A surface crowded with arginine and lysine poses a double problem: a binder must accommodate the positive charges while covering the nonpolar groups between them. The site on 30S ribosomal protein S24e, from a Nitrososphaerales archaeon, is such a surface, built from helices, strands and a loop. The binder is a nanobody, and every structure and binding effect described here is predicted by computation, with nothing measured.

Target sequence: MAFEVIEERENPLLNRREVICVFPDGAGKITRADVVKAVSEKFSVPSEQIIPISIKHSHGIRDITATVYIYKNLDDAKRQLPKHIILRLLPKEERKKLLEQQRKPKEEKKQ

Starting nanobody: QVQLQESGGGLVQAGGSLRLSCAASGSISDDDDMTWYRQAPGKQREWVATMLTDHLTVYASSVEGRFTLSRDNAKNTVYLQMNSLKPEDTAVYYCNLKSPYGDYWGQGTQVTVSS

Here is the predicted structure of the unmutated complex.
Amino acid sequence: MAFEVIEERENPLLNRREVICVFPDGAGKITRADVVKAVSEKFSVPSEQIIPISIKHSHGIRDITATVYIYKNLDDAKRQLPKHIILRLLPKEERKKLLEQQRKPKEEKKQ
Amino acid sequence: QVQLQESGGGLVQAGGSLRLSCAASGSISDDDDMTWYRQAPGKQREWVATMLTDHLTVYASSVEGRFTLSRDNAKNTVYLQMNSLKPEDTAVYYCNLKSPYGDYWGQGTQVTVSS
């Protein structure tokens, strides 16, 4: 799928690359996973280093504008980004395990 | 294509409670996440709480223990129960839906906590 990089910035303070992409006619067609794949191929970086931040719809809802961050060191992402963004990146099975742990009572450590 | 409507805001005394609602006009899929953000005047928008697609809830440290997310699947609505409210909780509260295809925002509901 064709897309255009409209902004690319290195952020040395946060040790990340910030990329804004436009996917023409992408509304209802391009997913966050597709964005990650496209950026991975374009920048020759592993998909694990690419964190989708937002997908905004343009006027007329045909084009989408995606913001992604690229981290060489994922520990930086885990320290910097809100927990919900990091948790969304986990496989569904790992998220299910966390949900089960969250539902356990605080008193589970009884004799 | 998804429209979000927040409701339940208002004026409340410190220590009081409010329940915010975020109703989606279309169906919410299993892959959607529902998030509350808030923005006080002159401050940046702040993450409050998120319900992930598998009902996993996560909260900002400033609200953990006081705010609780719940969901009514039949009504496509997520609730934020806010207890033990403080003046610092005064803000416009925004609902956000993150689908695989995009981000959608409501217009916000004002919460004002008086001392």

Numbering runs sequentially along each chain, without an antibody scheme, and mutations always refer to the binder. In the starting design, the first lead, CDR1 offers aspartates to target R88 and K92. The framework and CDR2 cover target H84, L87, L98 and L99, while CDR3 lies along the target's G28–R32 stretch and its strand around I55.

The candidate S99N/D103S, in CDR3, scores far below the starting design. Originally, binder S99 hydrogen-bonds through its backbone to target R32, and D103 forms a salt bridge with that arginine and hydrogen bonds with target I55. Serine is shorter and uncharged, which may matter, but the candidate has no reliable pose to inspect.

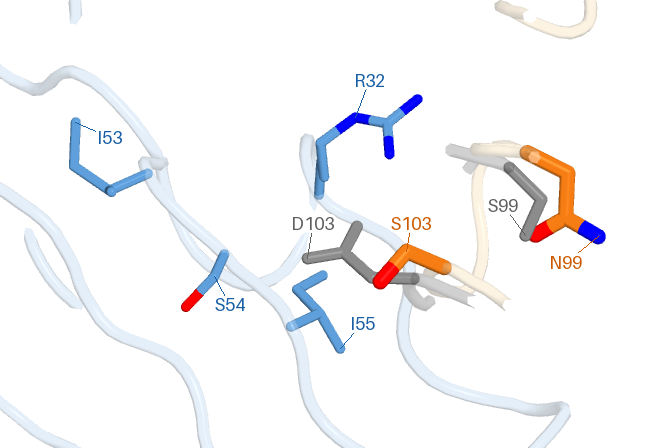
D103S and S99N near target R32, S54 and I55, with old side chains in gray, new ones in orange and target residues in blue. Dashes in these pictures mark polar contacts in a single prediction; the text counts only contacts that most of the models share.

D54E/K98W is expected to enhance affinity and becomes the current lead. In CDR3, K98 holds a positive charge close to target R32. Tryptophan removes that charge and packs against target R32, I53 and R88, while binder T35 gains a hydrogen bond to R88. Relief of repulsion and a broad ring for the arginines to rest on are plausible reasons. CDR2 position 54 only grazes the target before and after, though the two mutations are not tested separately.

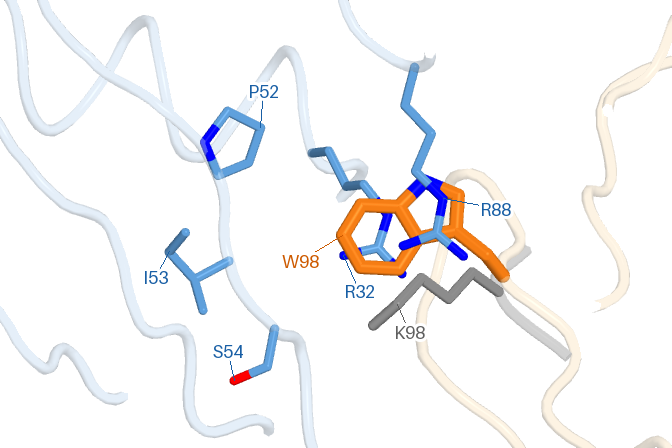
K98W among target R32, P52, I53, S54 and R88.

D33Q/L52V/Y101F scores below the current lead. Glutamine in CDR1 still hydrogen-bonds to the backbone of target R88, but gives up the aspartate's salt bridges to R88 and R95. Binder V52 keeps contact with target L87, and F101 covers the target loop much as tyrosine does. The lost charge pairing is the most visible cost, along with binder T53's hydrogen bond to R95.

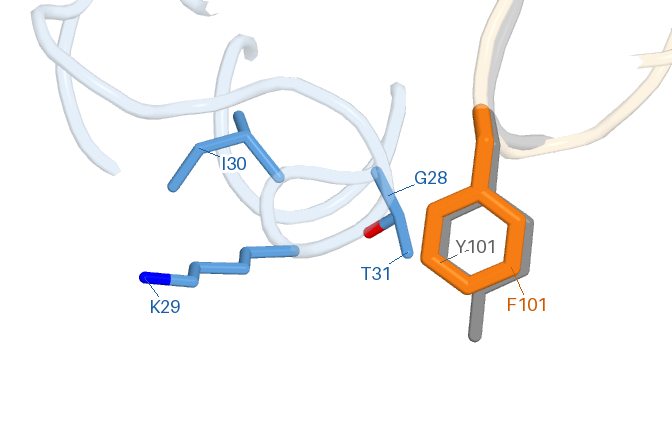
Y101F beside target G28, K29, I30 and T31.

A large drop in affinity is expected from L56N/W98G. Asparagine puts a polar group where a CDR2 leucine meets target L98 and L99, and glycine removes the ring lying against target R32 and R88. The pose shifts, and binder D31 and D33 lose salt bridges to target K92 and R88. Stripping nonpolar surface from two separate patches probably unseats the binder.

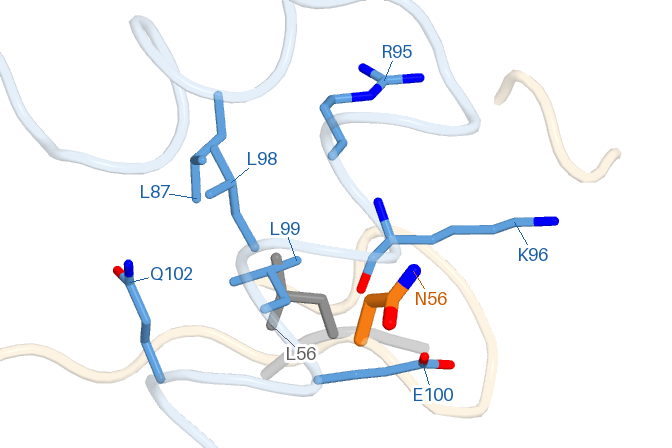
L56N near target L87, K96, L98 and L99.

S99V/D103W also falls far below the current lead, with no dependable pose. Tryptophan cannot reproduce the aspartate's charge pairing with target R32, and its bulk may crowd the strand at target I55. The valine could contribute too.

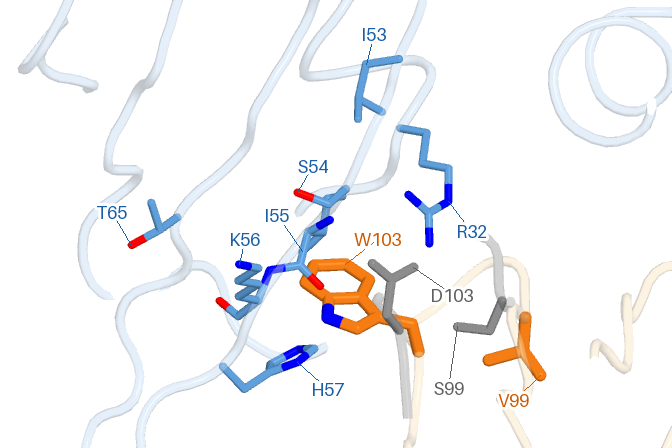
D103W and S99V, laid onto the earlier design's pose, near target R32, S54 and I55.

T53I/L56W/Y104R is expected to reduce affinity. Binder I53 trades a hydrogen bond to target R95 for packing, W56 spreads onto target L87 and R95, and R104 adds a hydrogen bond to target H57. However, binder T57 loses its backbone bond to target Q102, and V58 leaves target L87. The larger side chains may gain their contacts by displacing neighbors.

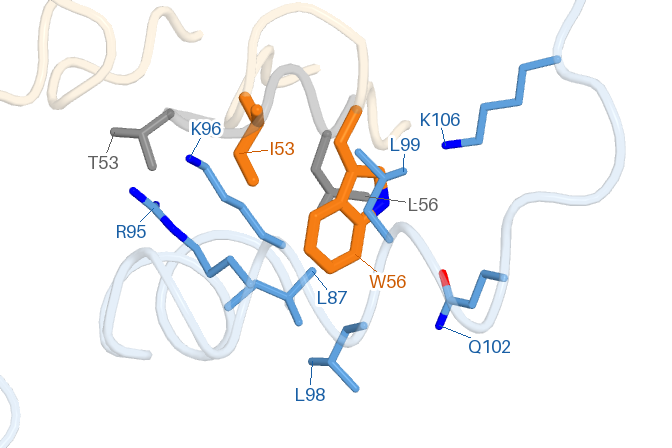
L56W and T53I near target L87, R95, K96, L98 and L99.

T35E/L56M/P100Q scores about level with the current lead, which stays. Binder E35 forms a salt bridge with target R88 as D33 loses its own, so one acid effectively replaces another. Methionine still covers target L99, and Q100 keeps the backbone bond to target R32 but loses proline's packing on T31. Gains and losses appear to cancel.

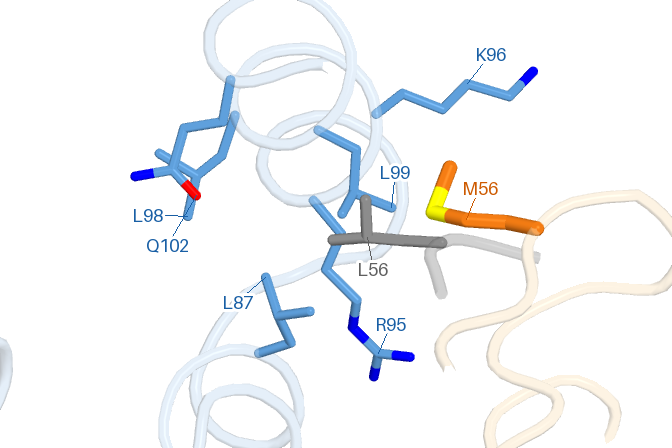
L56M near target R95, K96, L98 and L99.

With D30W/E54S, predicted affinity falls. Both original acids sit at the edge of the interface near target K92, and neither replacement makes a lasting contact. Direct contacts explain little here, although removing negative charge near a basic helix could weaken longer-range attraction.

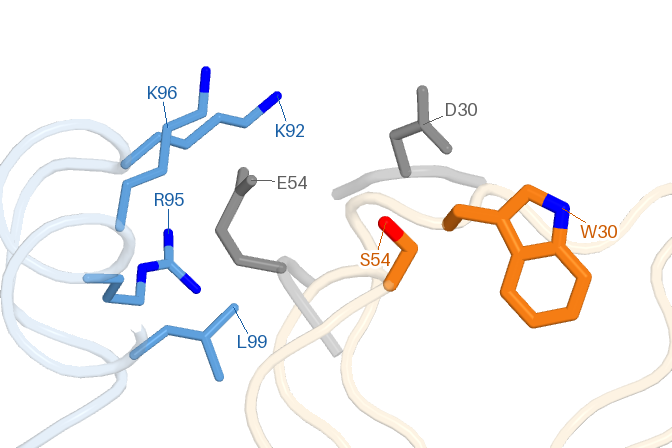
E54S and D30W near target K92, R95, K96 and L99.

D30K/D103L is expected to reduce affinity sharply. Binder K30 brings a like charge close to target K92. Leucine keeps the backbone pairing with target I55, but loses the aspartate's additional hydrogen bond there and its salt bridge to target R32. Both mutations make the binder more positive, which probably suits this site poorly.

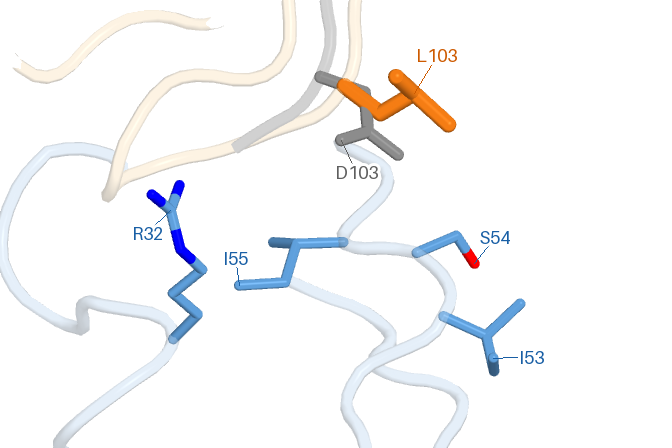
D103L beside target R32, S54 and I55.

H55W/G102Q leaves expected affinity essentially unchanged and is not kept. Binder position 55 merely brushes target L99 with either ring. Q102 in CDR3 retains the backbone bond to target R32 and adds packing on target I55 and H57, while binder Y104 loses its contact with H57. There is evidently room for a side chain here, without a net gain in this pairing.

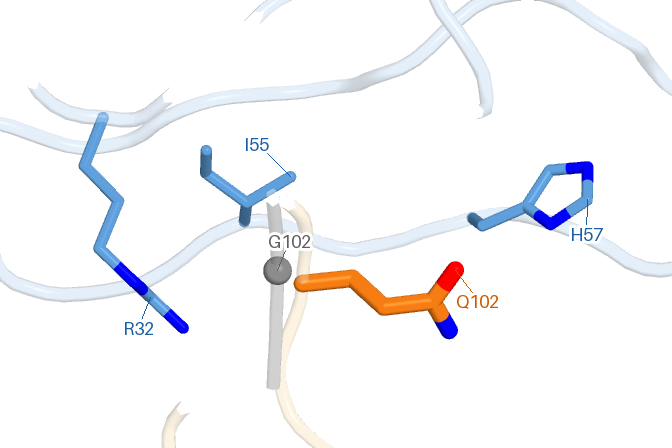
G102Q among target R32, I55 and H57.

Y59F/Y101R/G102L lands far below the current lead. Binder F59 makes a backbone bond to target K83. R101 hydrogen-bonds to the backbone of target G28 but gives up the tyrosine's packing on G28 and K29 and its backbone bond to target H57. Binder L102 settles against the target strand and loses glycine's bond to R32. Weaker coverage of the loop and an added positive charge may both contribute.

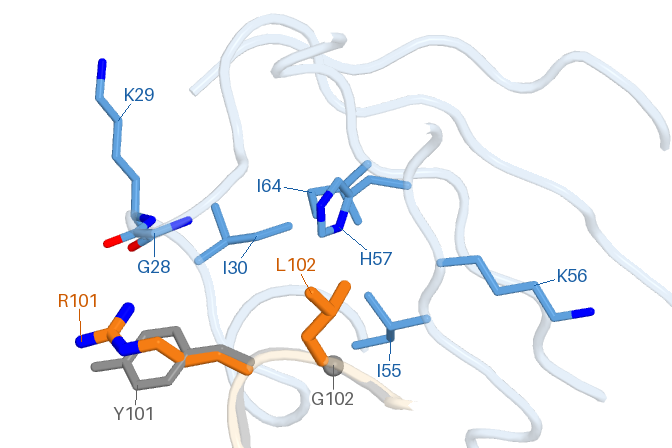
Y101R and G102L near target G28, K29, I55, K56 and H57.

D30E/T35N/P100Y scores above the current lead and takes its place, retaining D54E/K98W. The longer acid at binder position 30 reaches target K92 to form a salt bridge. Y100 preserves proline's packing on target T31 and backbone bond to R32. Binder N35 and D33 give up their bonds to target R88, while W98 moves from target I53 onto P52, S54 and I55. The new salt bridge and resettled ring could explain the gain, but no single mutation can be credited.

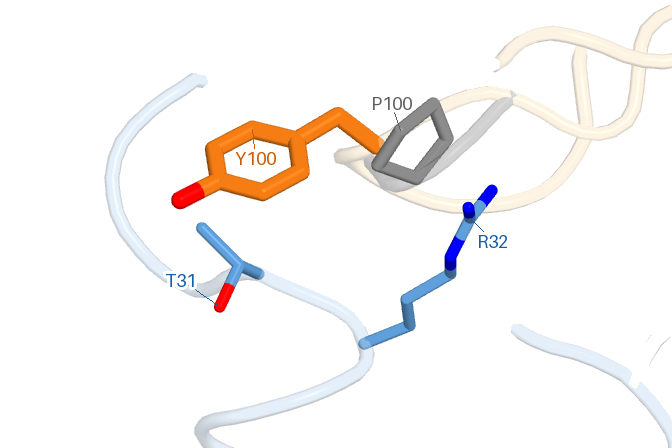
P100Y beside target T31 and R32.

Against this new lead, L56R/Y101R is expected to reduce affinity greatly, and no convincing pose emerges. The original side chains cover target L98 and L99 at one end and the G28–T31 loop at the other. Arginines likely disturb both patches while adding charge against an already positive surface.

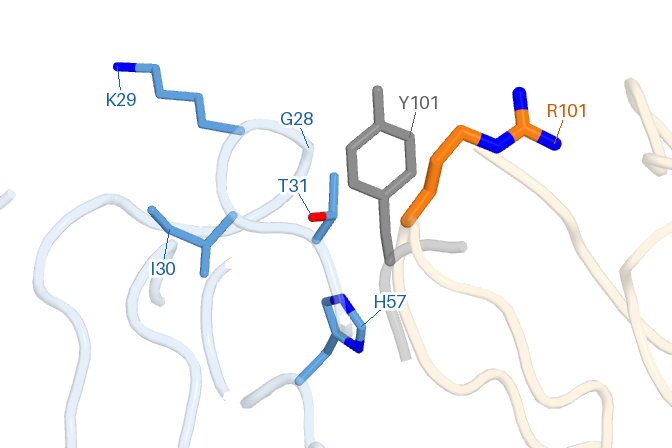
Y101R, laid onto the earlier design's pose, near target G28, K29, T31 and H57.

L52Q/Y101F/Y104R scores far below the current lead. It makes polar a leucine that rests on target L87 and R88, removes the hydroxyl beside the target loop, and replaces the ring on target H57 with a cation. The pose is too uncertain to apportion the loss.

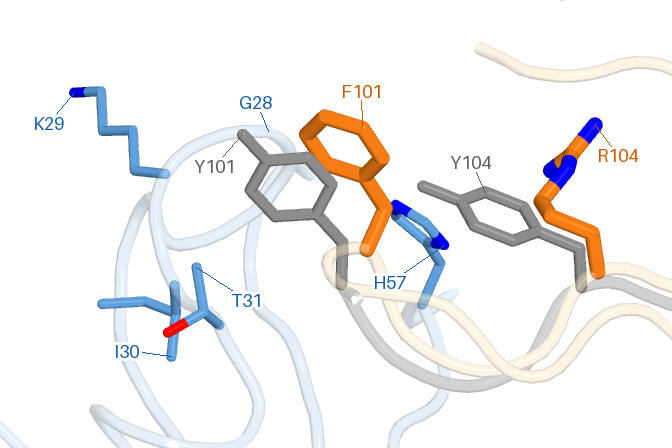
Y101F and Y104R near target G28, K29, T31 and H57.

For D33E/G102D, the prediction is a steep loss of affinity. In the lead, binder D33 pairs with target R95, and G102 sits lightly against target I55 and H57. Without a trustworthy pose, a misplaced longer acid or a charge forced against the strand remain guesses. Extra negative charge alone is apparently insufficient.

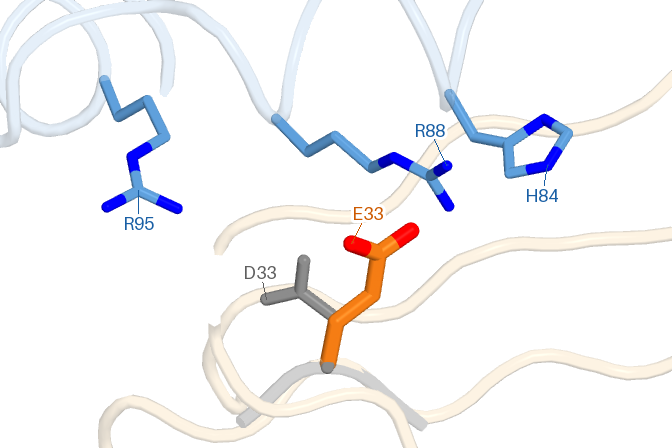
D33E, laid onto the earlier design's pose, near target H84, R88 and R95.

Y101K/G102D likewise scores far below the current lead and yields no well-defined complex. Lysine replaces the ring beside target K29, and aspartate again goes next to target I55. The recurrence casts suspicion on G102D without isolating it.

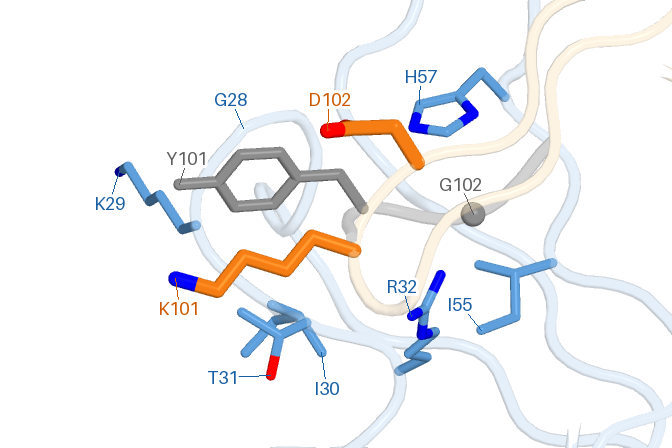
Y101K and G102D, laid onto the earlier design's pose, near target K29, T31, I55 and H57.

D31E/W98Q/Y101L is expected to weaken binding severely. It lengthens an acid already paired with target K92 and removes the rings that cover target R32, R88 and the loop. Lost aromatic packing is a reasonable suspect, but no reliable pose confirms it.

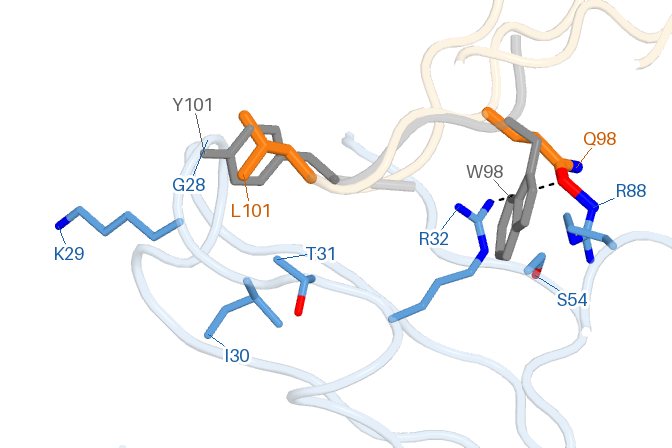
W98Q and Y101L near target G28, K29, T31, R32 and R88.

The best design overall carries D30E/T35N/D54E/K98W/P100Y. It scores far above the starting nanobody, and its interface is predicted with confidence.

Final nanobody: QVQLQESGGGLVQAGGSLRLSCAASGSISEDDDMNWYRQAPGKQREWVATMLTEHLTVYASSVEGRFTLSRDNAKNTVYLQMNSLKPEDTAVYYCNLWSYYGDYWGQGTQVTVSS

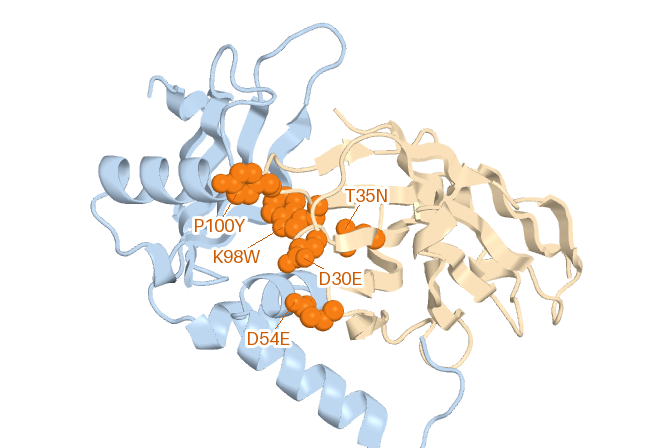
The whole final complex, with the target pale blue, the binder pale orange and side chains that differ from the start as orange spheres.

The predictions favor acids placed to meet the target's helical charges: binder E30 and D31 at K92, D33 and E54 at R95, and E64 at K83. They favor moderately sized nonpolar side chains at binder 52, 56 and 58, over target L87, L98 and L99, with framework Y37 and W47 holding target H84.

In CDR3, the preferred pattern is tryptophan at 98 against target R32 and R88, tyrosines at 100, 101 and 104, and aspartate at 103 hydrogen-bonding to target I55. Every candidate that replaces Y101 or D103 scores lower, though always with other mutations present. Binder 35 and 55 appear more tolerant. The predictions argue against adding lysine or arginine, stripping the nonpolar patches, or placing aspartate at binder 102.